Target, a bacterial DUF2442 domain-containing protein: MNPRIQAVQTTEDYRLLLQFTNGEQGVYDCSALLDFGVFKELRDKQYFKLASVDNGTVVWPHEQDICPDTLYLDAVKIERAS

Starting design, a 66-residue minibinder: DRLIHREKINISKSSKEWREIAYRILSDLGIRALGLKIEDGIIKVKGKYRNYYFKIENNEIYLYEA

This is the structural model for those sequences.
């Protein structure tokens, strides 16, 4: 089972800064999702920044989520700085 | 729309349970999903290459290719 999401922060350019349960960190670019109808709402930056972690993945208030395996597999991994 | 899968489920109407079952089914079928949204009792899925949706009816869950 792939690591799950433990913490999330958003950026002004539609990226997610992710901390995974195995101690890895990564950046996921949501840009490709913004053209999909049910994710078009994420284009609103005030709404996008409402992302939170629920049950190991990233969710938004209107019941959008991103597949946690996709987040882990597709995030560009970065070195642990802290 | 093309029916890909159906199975019997014992599910409450909790959206958390809907997400868990949906991702399990997609994984079992080898379908790579990017994410989903639950809207109007339908689970709309953005796949890597195509879109899907689930409907839940009579203690069964149905998966369609959109």
């Amino acid at each position: 089972m792939n690591p799950r999401i433990q913490a999330v922060q958003t950026t002004e350019d539609y990226r997610l800064l992710l901390q995974f349960t195995n101690g890895e960190q990564g950046v996921y670019d949501c840009s490709a999702l913004l053209d999909f109808g049910v994710f078009k709402e994420l284009r609103d930056k005030q709404y996008f920044k409402l992302a939170s972690v629920d049950n190991g993945t990233v969710v938004w208030p209107h019941e959008q989520d991103i597949c946690p395996d996709t987040l882990y597999l597709d995030a560009v991994k970065i070195e642990r700085a802290s | 729309d093309r029916l890909i899968h159906r199975e019997k489920i014992n599910i409450s109407k909790s959206s958390k349970e809907w997400r868990e079952i949906a991702y399990r089914i997609l994984s079992d079928l080898g379908i790579r999903a990017l994410g989903l949204k639950i809207e109007d009792g339908i689970i709309k899925v953005k796949g890597k290459y195509r879109n899907y949706y689930f409907k839940i009816e009579n203690n069964e869950i149905y998966l369609y290719e959109a």

The site centred on the target's E63 to C67 stretch, an acidic strand edge, with hydrophobic L33, F36, V38 and F39 nearby and a helix carrying T70 and D74 just beyond. The binder's second strand paired with that edge through the backbones of L34, L36 and I38, while its first helix presented R19 and Y23. Nothing was measured in a lab: structures and outcomes alike were computed.

## Step 1: A33L+E39Y

The predicted takeaway for A33L+E39Y was that binding deteriorated. Binder loop residue A33 had made a backbone hydrogen bond to target T70, while E39, on the binder's second strand, had no steady contact. The variant could not be placed reliably, so contacts could not explain the loss.

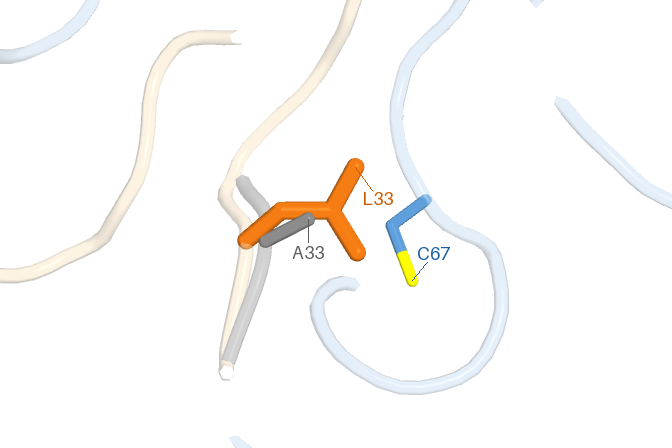
A33L beside target C67, with the old side chain gray, the new one orange and target residues blue. These views use one predicted model apiece and draw its polar contacts as dashes; some don't hold up in repeat predictions, and the text doesn't count them.

## Step 2: K44F+K48F

With K44F+K48F applied, binding was expected to go up. On the binder's third strand, K44 had rested against target V38, which F44 only grazed. In a binder loop, F48 reached target T70, where K48 had lacked a partner, and binder L36 gained a backbone hydrogen bond to target D65. The new packing may have helped, but neither mutation was tested alone. Both entered the baseline.

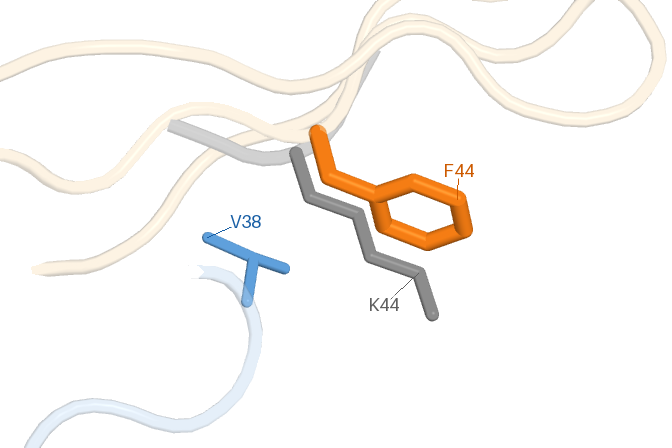
K44F beside target V38.

## Step 3: A33P

Computed for A33P was tighter binding to the target. Proline kept the backbone hydrogen bond to target T70 and added packing against C67. Neighbouring binder R32 gained a hydrogen bond to target T70 and contact with L73, and binder F44 settled onto target V38. Proline restricts the backbone and may have held this loop in a shape that suited the site. It was carried forward.

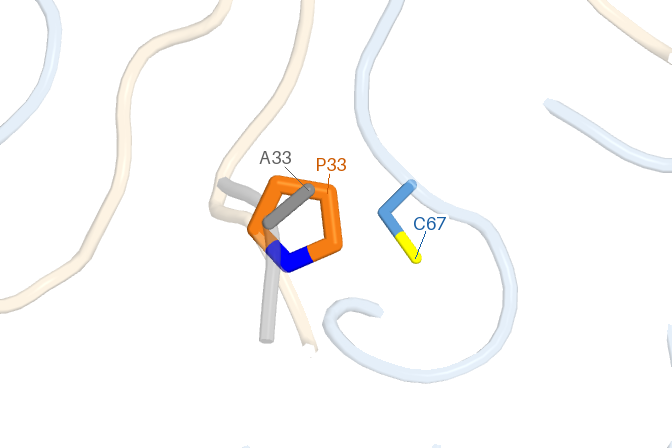
A33P beside target C67.

## Step 4: N51Y

With N51Y included, the binder was predicted to track the baseline closely. N51, on its fourth strand, had no lasting contact, whereas tyrosine lay against target F36. The extra aromatic contact brought no evident benefit, and the mutation was dropped.

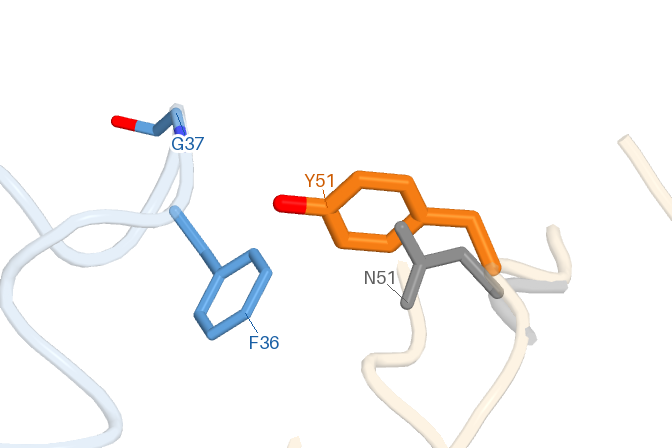
N51Y with target F36 and G37.

## Step 5: Y23F+R32Q

With Y23F+R32Q in place, modelled engagement of the target was far worse than the baseline's. Binder Y23 had hydrogen-bonded to target D65 and the C67 backbone while lying against D65, C67 and P68; phenylalanine kept only the C67 packing. Glutamine at binder position 32 retained the bond to target T70 but lost the D74 salt bridge and the contacts with D69 and L73. Either mutation could have caused the drop, and neither was kept.

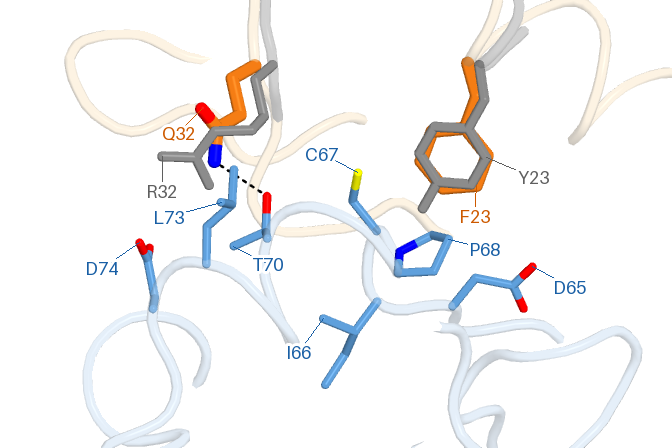
Y23F+R32Q with target D65 to P68, T70, L73 and D74.

## Step 6: S15N+E39A

The S15N+E39A variant kept its predicted affinity. In the binder's first helix, position 15 traded a hydrogen bond to target E63 for simple packing, and alanine removed binder E39's faint contact with target V38. Binder L36 and K37 also lost some packing. These contacts appeared dispensable, and the baseline stood.

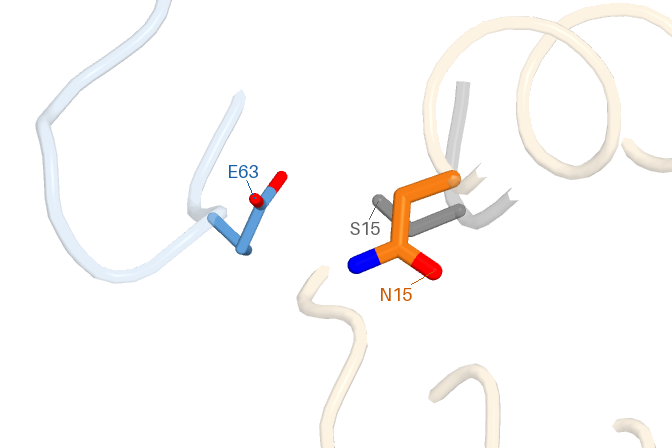
S15N beside target E63.

## Step 7: V45L+F48H

For V45L+F48H, the prediction was that binding worsened. Leucine brushed target F36 from the binder's third strand, where valine had made no steady contact. Binder F48 by now only skimmed target T70 and D74, and histidine skimmed D74 alone. Such small changes did not explain the loss, and the pair was discarded.

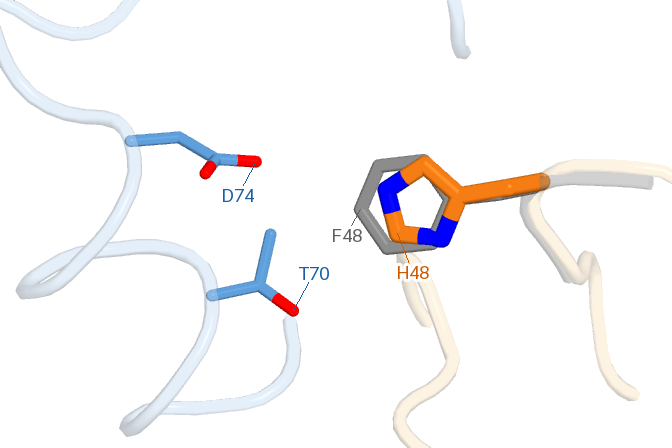
F48H with target T70 and D74.

## Step 8: G35K

Once G35K was applied, expected binding went down sharply. Binder G35 sat within the pairing strand, in light contact with target F39, D65, I66 and C67. The lysine variant yielded no trustworthy bound structure. The likely inference was that this spot had no room for a long side chain, and glycine stayed.

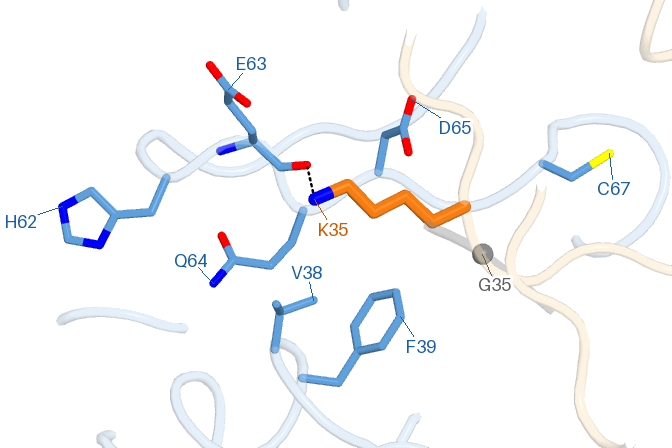
G35K with target V38, F39, H62 to D65 and C67.

## Step 9: E39D

For E39D, computed binding was essentially unaltered. The shorter acid gave up a glancing contact with target V38, and binder K37 stopped packing against target E63. As in step 6, binder position 39 seemed peripheral. The baseline did not change.

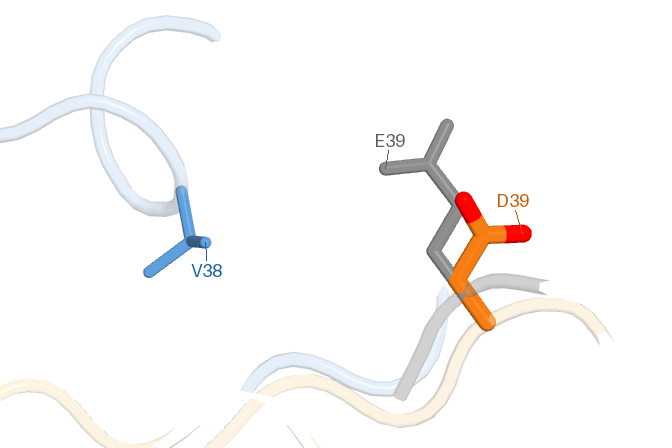
E39D beside target V38.

## Step 10: Y23R+E39K

Carrying Y23R+E39K, the binder was predicted to underperform the baseline by a wide margin. Arginine formed a salt bridge with target D65 and touched P68, but lost tyrosine's packing and hydrogen bond at C67. Binder K39 found no partner, and binder R19 lost its salt bridge to target D54. Charge pairing apparently could not replace the ring, though E39K may have shared the blame. Neither was retained.

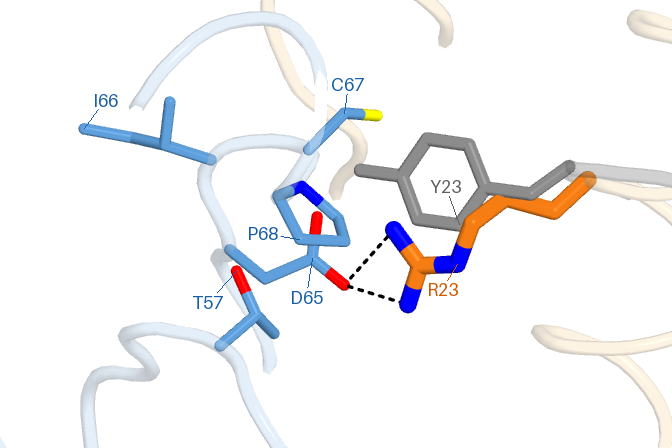
Y23R with target T57 and D65 to P68.

## Step 11: L36K

With L36K in place, the target was predicted to be engaged about as well as by the baseline. Lysine preserved this strand position's backbone pairing and packing with target D65 and added a salt bridge to it. Meanwhile, target E63 lost its salt bridge with binder R19 and its packing with binder K37. Gain and loss may have cancelled, and leucine stayed.

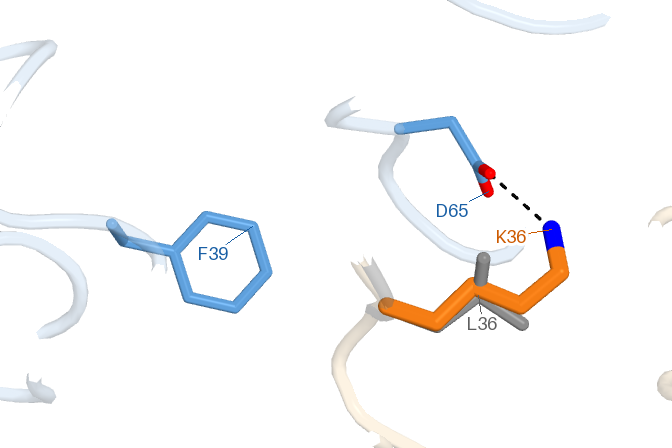
L36K with target F39 and D65.

## Step 12: Y23K+P33L

The Y23K+P33L variant lost much of its predicted affinity. Lysine replaced all of tyrosine's contacts with a salt bridge to target D65. Leucine kept proline's contacts with target C67 and T70, but binder R32 lost those it had gained in step 3, consistent with proline organising the loop. Binder E20 also lost its hydrogen bond to target N55. The two mutations' effects could not be separated, and both were dropped.

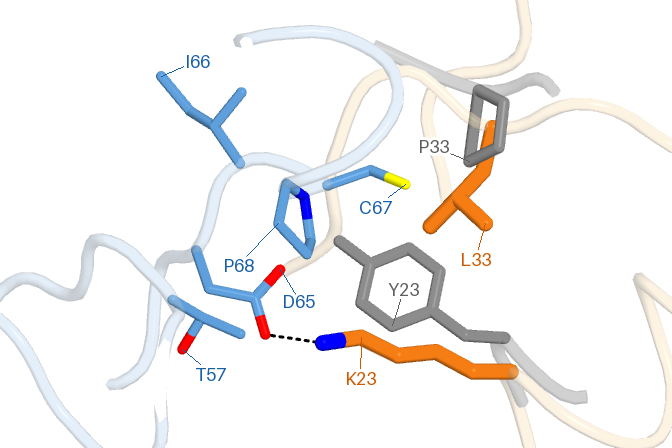
Y23K+P33L with target T57 and D65 to P68.

## Step 13: Y23V

The takeaway for Y23V was that modelled binding deteriorated greatly. Valine made none of tyrosine's contacts, probably because it was too short. Along the same binder helix, K16 lost contact with target N55, and R19 lost its salt bridges to target D54 and E63, suggesting that tyrosine helped seat the whole helix. The baseline was unchanged.

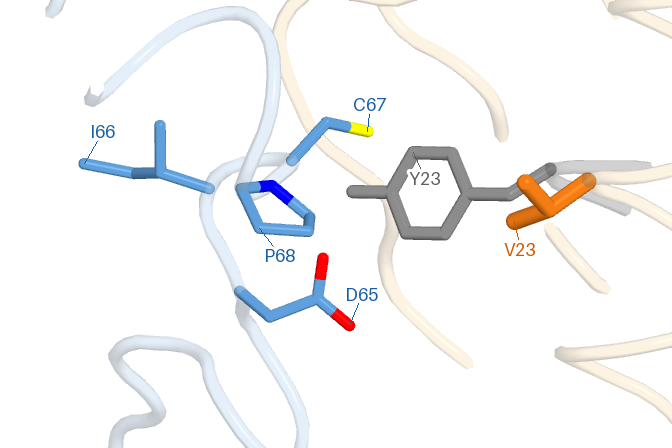
Y23V with target D65 to P68.

## Step 14: G41N+K46T

Applying G41N+K46T was expected to raise binding. Binder loop position 41 had no steady target contact before or after, and on the third strand, threonine lay against target F36 and F39, as lysine had. A compact, uncharged side chain may have suited that aromatic patch, or asparagine may have favored the loop's shape; the contacts did not settle it. Both joined the baseline.

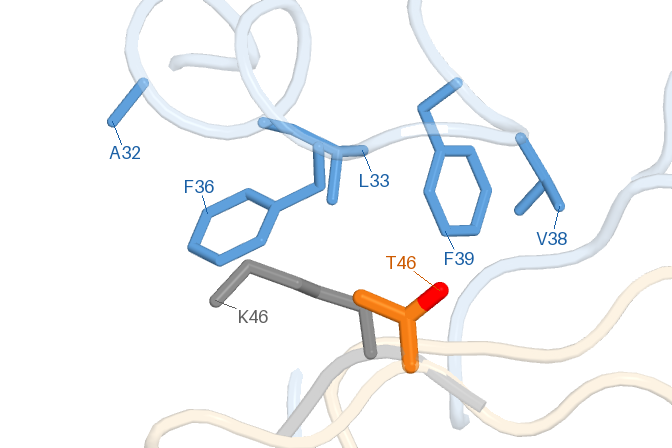
K46T with target A32, L33, F36, V38 and F39.

## Step 15: P33Y+F48I

Computed for P33Y+F48I was much weaker binding. The new tyrosine kept proline's contacts with target C67 and T70, while isoleucine lost the light touch on T70 and D74. Further away, binder Y23 lost its packing and backbone-directed hydrogen bond at target C67, and binder R19 no longer lay against target D65. A bulky ring at position 33 may have displaced Y23, although F48I could also have contributed. The pair was rejected.

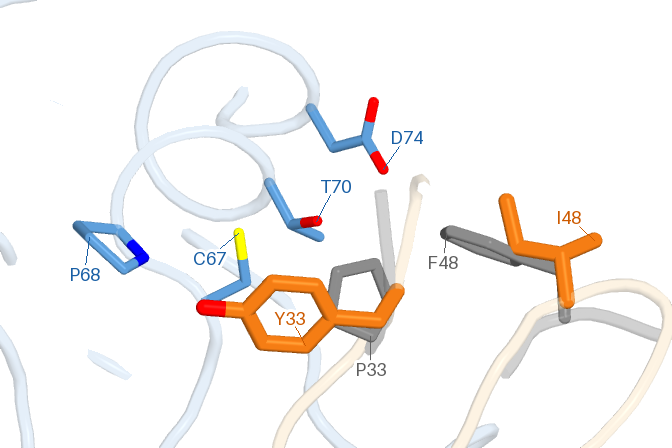
P33Y+F48I with target C67, P68, T70 and D74.

## Step 16: Y23F

With Y23F alone, the binder was predicted to fall far short of the baseline. Phenylalanine still lay against target D65, C67 and P68, but lacked the hydrogen bonds to D65 and the C67 backbone. Since only the hydroxyl had been removed, those bonds were the likeliest explanation, and tyrosine stayed.

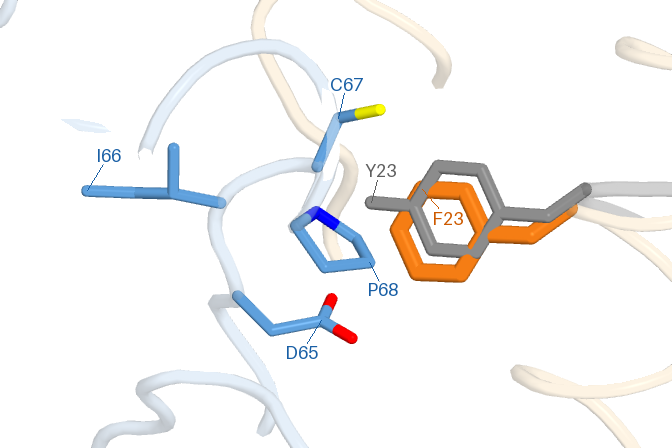
Y23F with target D65 to P68.

## The resulting design

The best design carried A33P+G41N+K44F+K46T+K48F, from steps 2, 3 and 14. It had a confidently modelled interface and was predicted to bind far better than the starting design.

Final sequence: DRLIHREKINISKSSKEWREIAYRILSDLGIRPLGLKIEDNIIFVTGFYRNYYFKIENNEIYLYEA

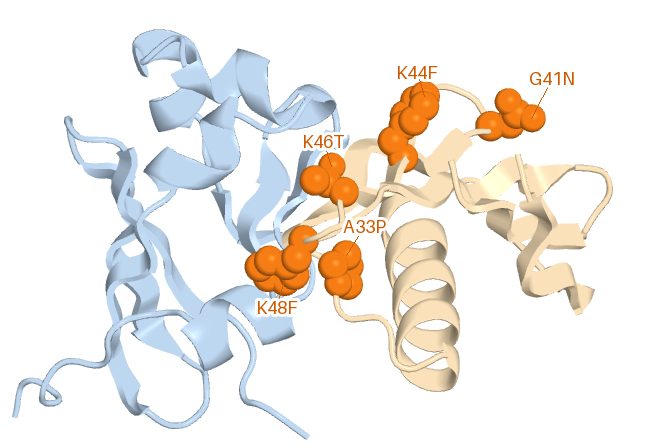
The final complex, with the target pale blue, the binder pale orange and the side chains that differ from the start as orange spheres.

The predictions favor a binder that pairs the backbones of L34, L36 and I38 with target C67, D65 and E63, keeping glycine at binder position 35. They strongly favor tyrosine at 23, whose ring and hydroxyl both meet target D65 and C67. Arginines at binder positions 19 and 32 complement the target's acids, though neither was varied alone, and proline at 33 appears to position R32. Binder F44 and T46 cover the target's F36, V38 and F39 patch, but were favored only alongside F48 and N41, respectively.

The predictions argue against replacing binder Y23, even with phenylalanine or a positive residue that pairs with target D65, and against lysine at 35. Leucine or tyrosine at 33 and replacements of F48 also fared poorly, though only in double mutants. An added contact at binder position 36 or 51 was not enough to improve predicted binding.